# Fitting a nanobody to a Pseudomonas DUF2218 domain-containing protein

The site on this Pseudomonas DUF2218 domain-containing protein posed a problem of mixed chemistry. Its strands and loops interspersed hydrophobic and charged side chains, so a binder had to cover the former without leaving the latter buried and unpaired.

Target sequence: MTVYDAYVNCANPARLMTRLCRHWGHKFTVELDEGRGAVEFPNGRCEFVSEVGLLQVSLRMPEDNQARMQQVVAEHLQRMAGDEPLVIEWRVRLE

Starting nanobody: QVQLVESGGGLVQPGRSLRLSCAASGYTVSDYFNAWYRQAPGKQRELVASIISGGGTNYADSVKGRFTISRDNGKNTVYLQMNSLKPEDTAVYYCNVGLRRYWGQGTQVTVSS

Backbone model:
């Protein structure tokens, strides 16, 4: 299991998080709370933390799955953001 | 080991400027999310400014146009330039890496007549 983080500047991080969690709530177990969200995938977990103008996205998953799931999460985030272009850069978690 | 050391705080009059510095070690500041938070007495610690690895910045509404976050990769240091200071900016300012994961000791900023 490895953890990668992405820090995404966006106009409405809470709305972006909520839309994505609701979308995936049809297939997966989802947790959604004020400023935080999570999606349970079969072999990992994606967590969200909303701050002013910023969405932190964390992907806990076996390293072999990371690249594919990072792409899946990034594509869905961009789709939920509509015409607002997102810059999504994944970094292995510090420490 | 990640270490963050803030400096540059002090007592200043309204309308004046201060520059805070955060000397970082144990990681490269340009590779990660870095931020300044502040905490006034009796209040929750709040985000003031952030800079992501690609250089994109973000600011709390209360400081937009007055504060600027920057970094000097050669010195591995993150800065907060605070202009047009107001009494409402009085707080302990904390350097952060990794969105609330690692913190410095804090530096006091007091804005008073």
């Amino acid at each position: 299991m490895t953890v990668y983080d992405a820090y995404v500047n966006c106009a409405n991080p809470a709305r972006l998080m909520t839309r994505l969690c609701r979308h995936w709530g049809h297939k997966f177990t989802v947790e959604l709370d004020e400023g935080r969200g999570a999606v349970e995938f079969p072999n990992g977990r994606c967590e969200f933390v909303s701050e002013v103008g910023l969405l932190q996205v964390s992907l806990r998953m076996p390293e072999d799955n990371q690249a594919r799931m990072q792409q899946v999460v990034a594509e869905h985030l961009q789709r939920m953001a509509g015409d607002e272009p997102l810059v999504i850069e994944w970094r292995v978690r510090l420490e | 080991q990640v270490q963050l050391v803030e400096s540059g705080g002090g007592l200043v009059q309204p309308g004046r400027s201060l520059r805070l510095s955060c000397a970082a070690s144990g990681y490269t500041v340009s590779d990660y999310f870095n931020a300044w938070y502040r905490q006034a007495p009796g209040k929750q610690r709040e985000l003031v400014a952030s800079i992501i690895s690609g250089g994109g910045t973000n600011y709390a509404d209360s400081v937009k146009g007055r504060f600027t976050i920057s970094r000097d990769n050669g010195k591995n240091t993150v800065y907060l330039q605070m202009n047009s200071l107001k009494p409402e900016d009085t707080a302990v300012y904390y350097c952060n890496v990794g969105l609330r994961r690692y913190w410095g000791q804090g530096t006091q900023v007091t804005v008073s007549s």

All structures and binding effects were computed, not measured. Numbering ran sequentially along each chain, without an antibody scheme. Each mutant was made from and compared with the parent, the best design up to that point.

## 1. Y27→I + Y32→F

Both CDR1 tyrosines originally lay against target L94. The predicted binding verdict was much worse. The mutant could not be placed reliably on the target; a poorer fit around L94 was plausible, but neither replacement was isolated.

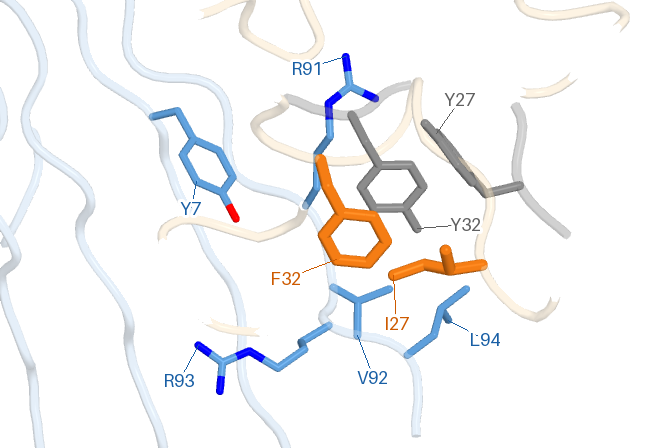
Y27→I + Y32→F near target R91, V92 and L94, with old side chains gray, new ones orange and target residues blue. Throughout, dashed lines are the polar contacts of just the one model drawn; the text counts only contacts that most of the models share.

## 2. V97→I + G98→V

In CDR3, V97 touched target L94, while G98 grazed target Y7 and Q56. This mutant was predicted to be a far worse binder than the parent. No dependable complex emerged, perhaps because the added bulk crowded the loop.

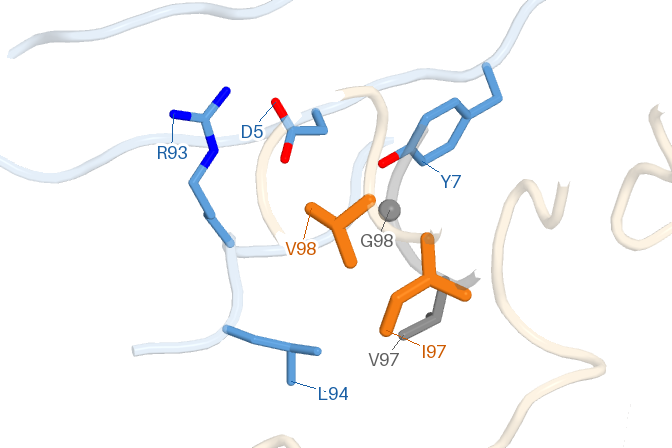
V97→I + G98→V near target Y7 and L94.

## 3. Y32→F + R101→V

Binder Y32 contacted target L94; R101 hydrogen-bonded to that leucine's backbone and lay against target R93 despite their like charges. Introducing these replacements severely impaired modelled binding. The binding geometry became uncertain, possibly because valine lacked arginine's reach.

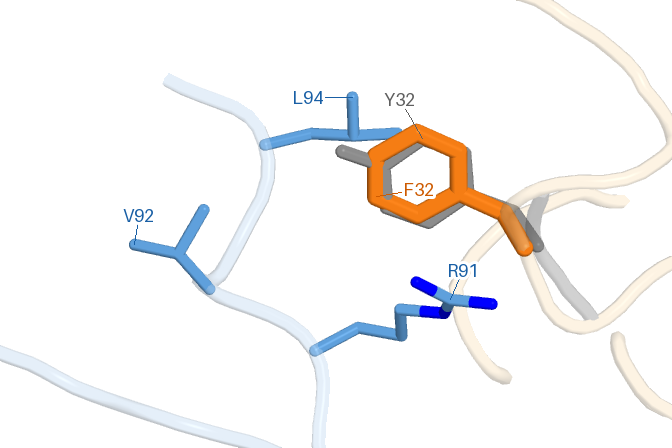
Y32→F beside target R91, V92 and L94.

## 4. I52→L + N58→Y

In CDR2, I52 met target Y7, while N58 touched target G53 and hydrogen-bonded to the neighbouring V52 backbone. With these replacements, predicted affinity fell sharply. No trustworthy arrangement was found, leaving altered branching and tyrosine's bulk as possible causes.

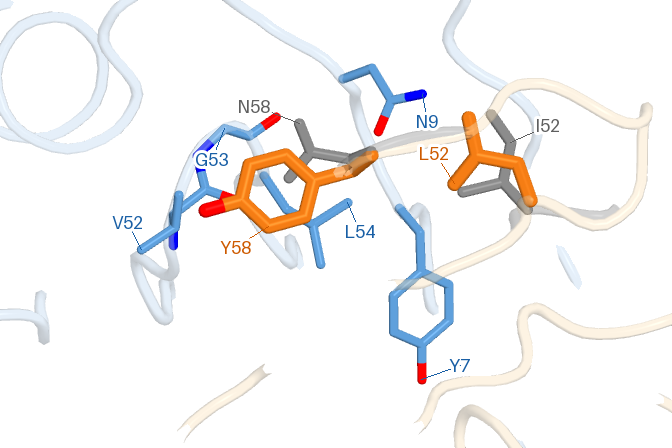
I52→L + N58→Y overlaid on the parent's pose, near target Y7, V52 and G53.

## 5. T28→S + F33→Y

Binder T28 had no persistent partner, whereas F33 rested on target Y7 and L54. With this pair included, the mutant was expected to outbind the parent, and it was carried forward. Y33 kept those contacts and S28 remained unengaged. Binder N58 switched its hydrogen bond to target N9, while binder D31 and L47 gained packing against target R91 and V52, respectively, suggesting that the interface had resettled.

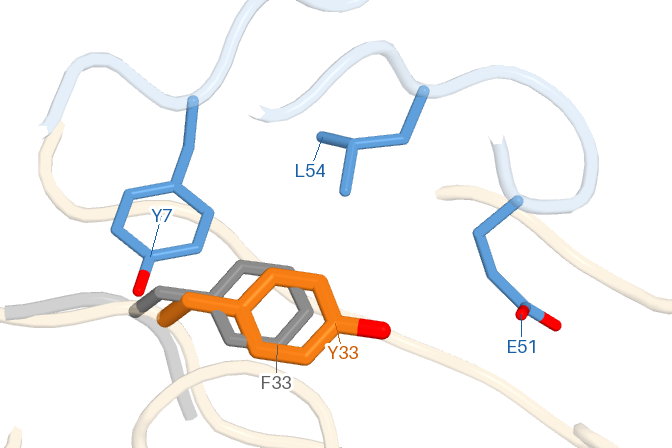
F33→Y beside target Y7, E51 and L54.

## 6. G56→N + Y102→F

Binder G56 only brushed target N9, and Y102 leaned on target L94. The computed verdict was improved binding, making this the parent. N56 now lay against target N9, F102 reached target E95 as well as L94, and binder N58 gained contact with target V52. Broader packing probably helped.

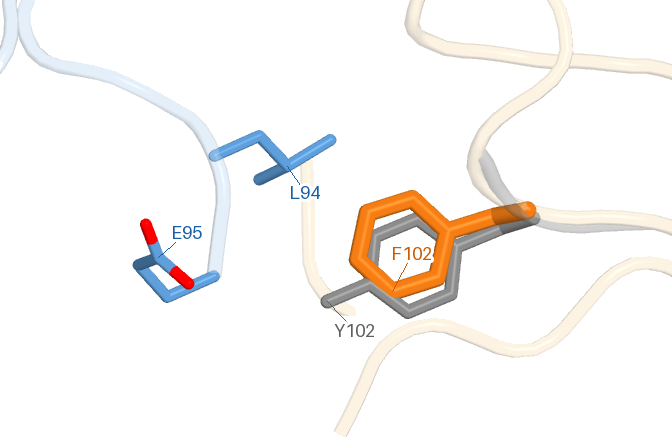
Y102→F beside target L94 and E95.

## 7. L99→F + R100→N

In CDR3, L99 covered target V49, E51 and Q56, and R100 formed a salt bridge with that glutamate. The mutant was modelled as a far poorer binder than the parent. It had no reliable placement; lost charge pairing or an oversized ring could have been responsible.

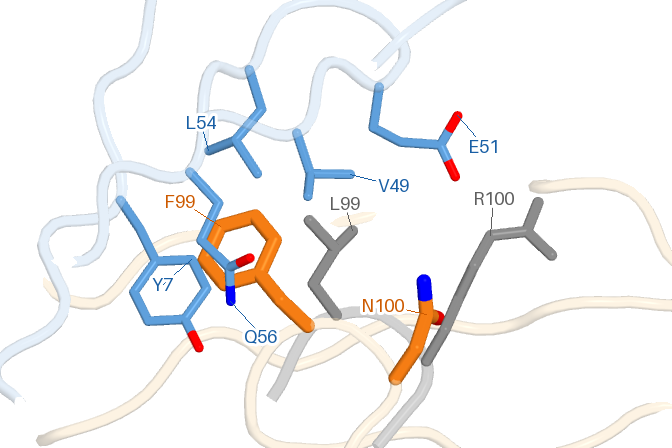
L99→F + R100→N overlaid on the parent's pose, near target V49, E51 and Q56.

## 8. D31→H + Y33→S

Binder D31 held target R91 through packing, a salt bridge and a backbone hydrogen bond; Y33 covered target Y7 and L54. When introduced, these replacements greatly weakened predicted binding. The complex was unresolved, plausibly reflecting the missing aromatic ring at 33, although histidine may have contributed.

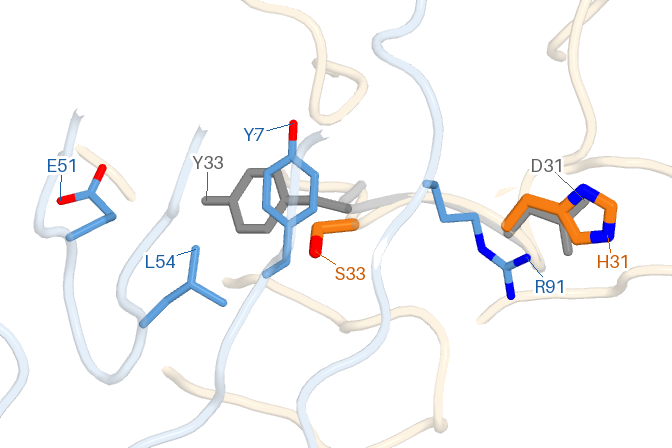
D31→H + Y33→S overlaid on the parent's pose, near target Y7, L54 and R91.

## 9. D31→Y + S53→P

Binder D31 paired with target R91, and S53 hydrogen-bonded to target E89. With these replacements, predicted affinity rose, and the mutant became the parent. Y31 kept only the backbone hydrogen bond, P53 settled against target R91, and binder I52 reached target L54. The new packing apparently outweighed the lost polar interactions.

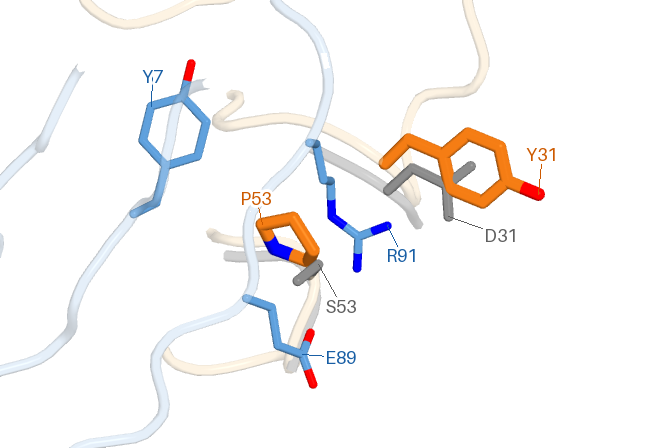
D31→Y + S53→P near target Y7, E89 and R91.

## 10. N56→H + G98→V

Binder N56 contacted target N9, and G98 skimmed target Y7 and Q56. Carrying both replacements, the nanobody was expected to underperform the parent badly. H56 added a hydrogen bond to target N9 and V98 touched target L94, but binder N58 lost its hydrogen bond, and R101 its links to target L94 and E95. As in mutant 2, valine at 98 may have distorted CDR3.

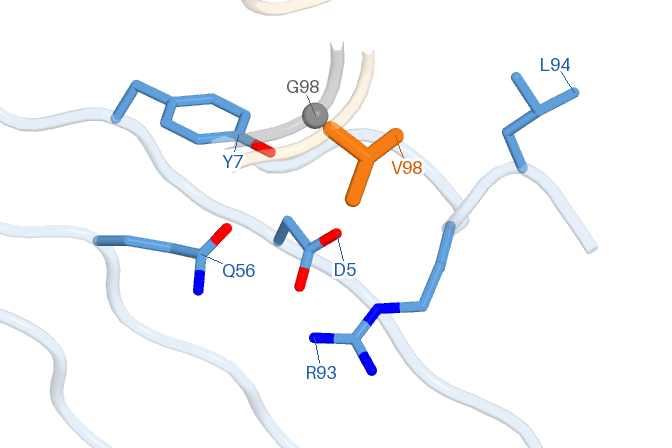
G98→V among target Y7, Q56 and L94.

## 11. L99→D + F102→Y

Binder L99 sat over target V49, E51 and Q56, and F102 over target L94 and E95. The modelled verdict was greatly worsened binding. Y102 retained the leucine contact and hydrogen-bonded to the target E95 backbone, but D99 scarcely reached the target. A carboxylate probably suited neither the nonpolar surface nor nearby target E51.

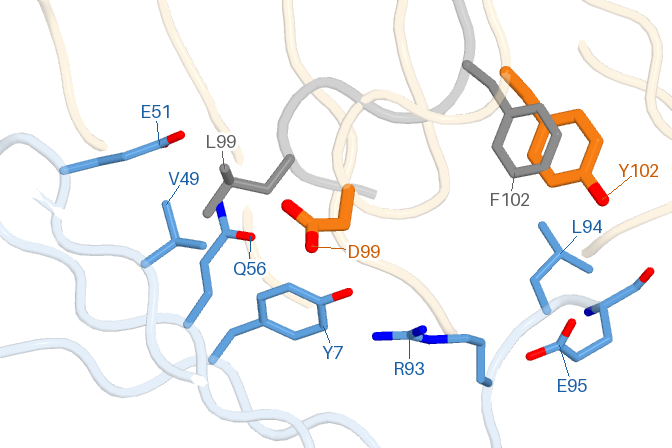
L99→D + F102→Y near target V49, E51, L94 and E95.

## 12. Y33→S + L99→M

Binder Y33 lay on target Y7 and L54, and L99 on target V49, E51 and Q56. This mutant was a worse predicted binder than the parent. S33 lost target L54, while M99 gave up target V49 and reached Y7 and L54. Flexible methionine may have partly filled the space vacated by the ring.

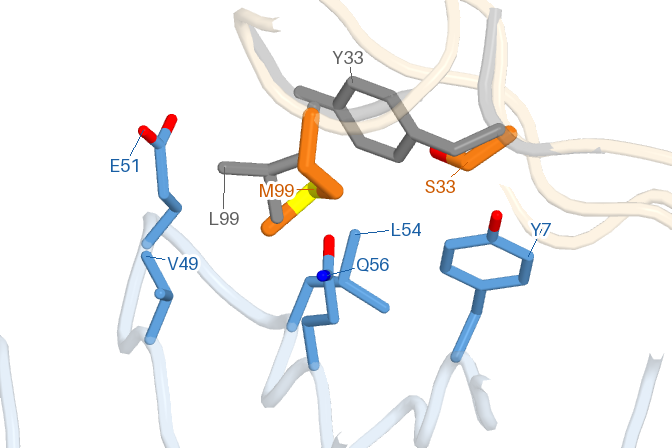
Y33→S + L99→M near target Y7, V49 and L54.

## 13. Y31→W + Y32→F

The binder's Y31 backbone hydrogen-bonded to target R91; Y32 bonded to the target V92 backbone and touched L94. Introduced together, the replacements had little effect on computed binding, and the parent was retained. W31 lay against target R91 and F32 kept target L94. Both hydrogen bonds disappeared, so they were either dispensable or offset by tryptophan's packing.

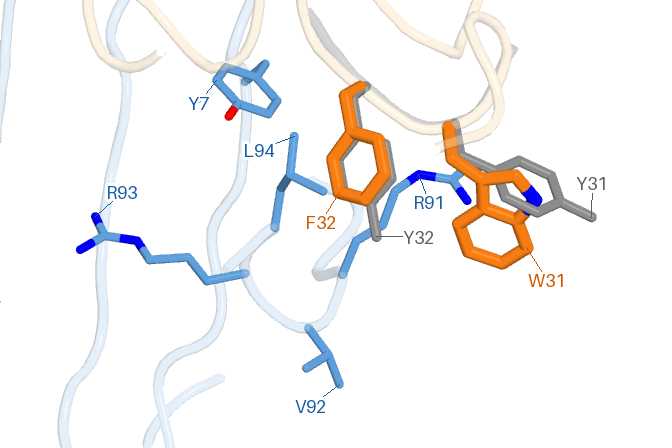
Y31→W + Y32→F near target R91, V92 and L94.

## 14. Y27→Q + Y33→F

Binder Y27 bordered target L94, and Y33 met target Y7 and L54. With this pair, modelled affinity dropped steeply. F33 preserved its contacts, but Q27 made only glancing ones, binder V2 lost target L94, and CDR1 hydrogen bonds rearranged. Weaker enclosure of the leucine was a likely cause, though the missing hydroxyl at 33 could also have mattered.

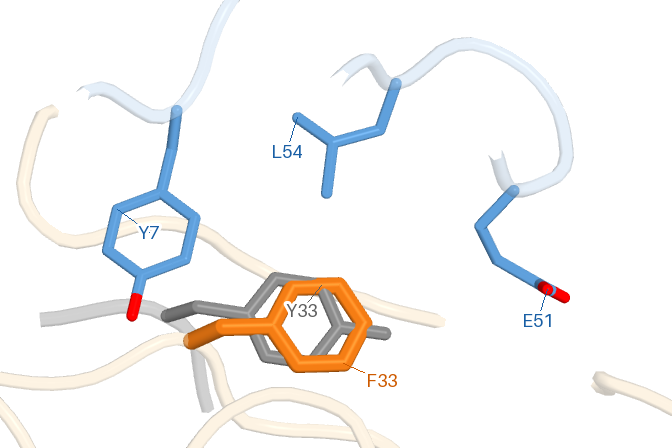
Y33→F beside target Y7, E51 and L54.

## 15. P53→A + R101→T

Binder P53 touched target R91, while R101 engaged target R93, the L94 backbone and, through a salt bridge, E95. With both replacements included, the mutant was expected to trail the parent by far. A53 merely grazed target E89 and T101 had no lasting partner, suggesting that these side chains were too small.

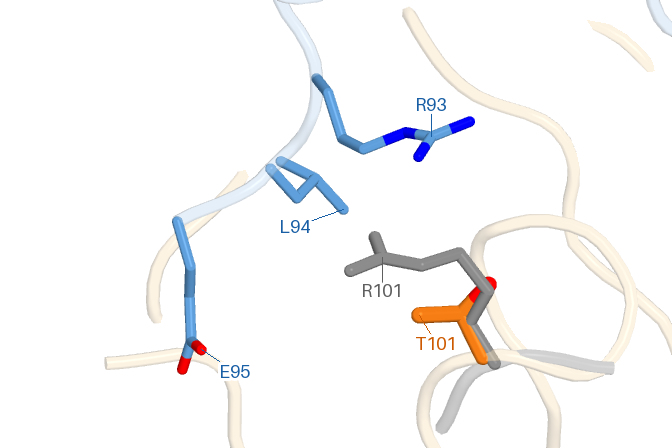
R101→T beside target R93, L94 and E95.

## 16. Y33→W + R101→Q

Binder Y33 covered target Y7 and L54, and R101 spanned target R93 to E95. The predicted verdict was much weaker binding. W33 kept its partners, but Q101 retained only the bond to the target L94 backbone, and binder I52 and N56 lost their packing. The missing salt bridge, or displacement of CDR2 by the larger ring, may have explained this.

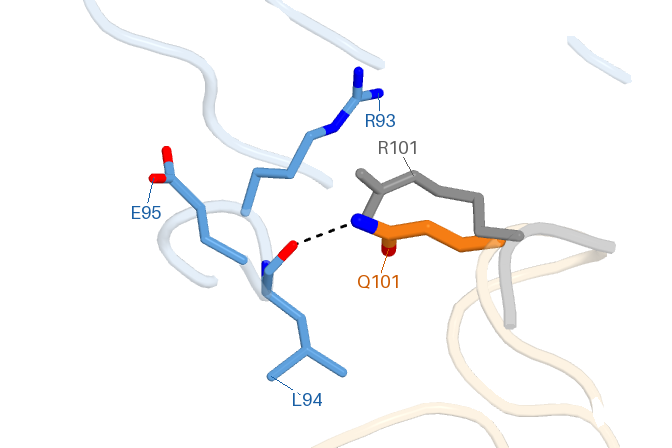
R101→Q beside target R93, L94 and E95.

## 17. P53→S + N56→G

Binder P53 and N56 rested against target R91 and N9, respectively. Restoring the starting residues gave a worse predicted binder than the parent. S53 regained its hydrogen bond to target E89, but G56 hardly reached target N9, and binder I52 shifted from target Y7 and L54 to N9. At least one of the earlier CDR2 replacements therefore seemed useful.

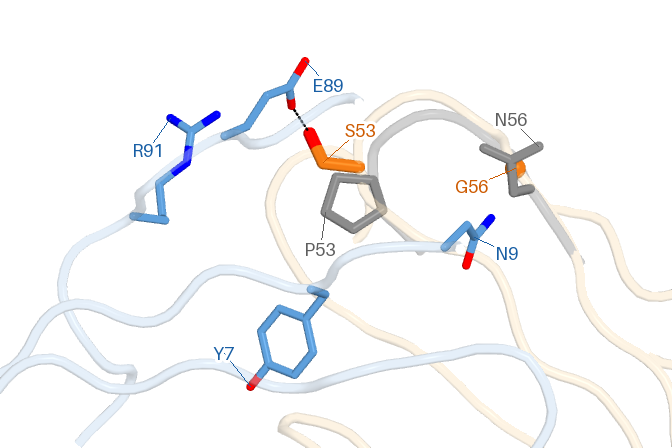
P53→S + N56→G near target N9, E89 and R91.

## 18. G26→S + F102→L

Binder G26 lightly brushed target L94, and F102 covered target L94 and E95. When introduced, the pair strongly impaired predicted binding. S26 made no stable contact, L102 kept only target L94, and binder V97 lost that leucine. A ring at 102 may have supported this cluster, although losing glycine could also have strained CDR1.

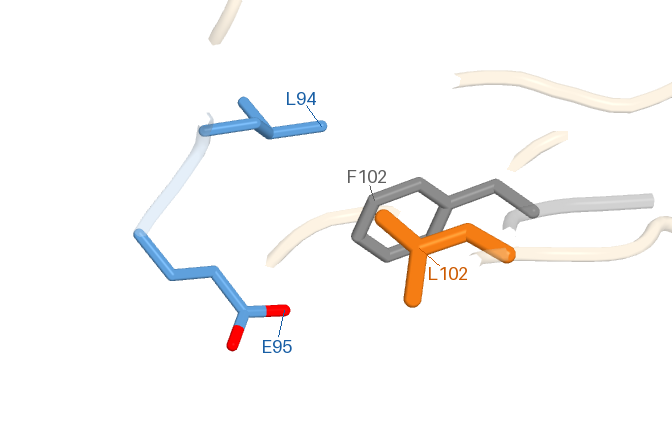
F102→L beside target L94 and E95.

## What the predictions favored

The best design was mutant 9, carrying T28→S + D31→Y + F33→Y + S53→P + G56→N + Y102→F. It was predicted to bind far better than the starting nanobody, through a confidently modelled interface.

Final sequence: QVQLVESGGGLVQPGRSLRLSCAASGYSVSYYYNAWYRQAPGKQRELVASIIPGGNTNYADSVKGRFTISRDNGKNTVYLQMNSLKPEDTAVYYCNVGLRRFWGQGTQVTVSS

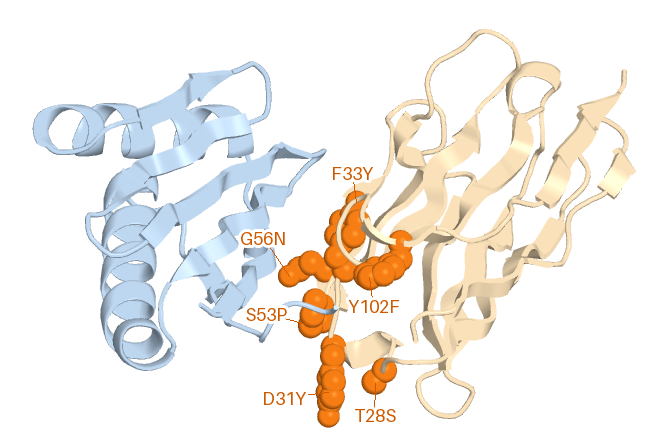
The final complex, with the target pale blue, the binder pale orange and side chains differing from the start as orange spheres.

The predictions favored a hydrophobic enclosure for target L94, built from binder V2, V97 and aromatic rings at 27, 32 and 102. On the strands, they favored binder Y33 and I52 over target Y7 and L54, binder L99 over target V49, and asparagines at 56 and 58 beside target N9. Target R91 was accommodated by proline at 53 with tyrosine or tryptophan at 31, while binder R100 and R101 paired with target E51 and E95.

Because replacements came in pairs, individual preferences remained inferences. The predictions argued against removing the rings at binder positions 27, 33 or 102, placing valine at 98 or an acid at 99, and exchanging either CDR3 arginine for a shorter, neutral residue.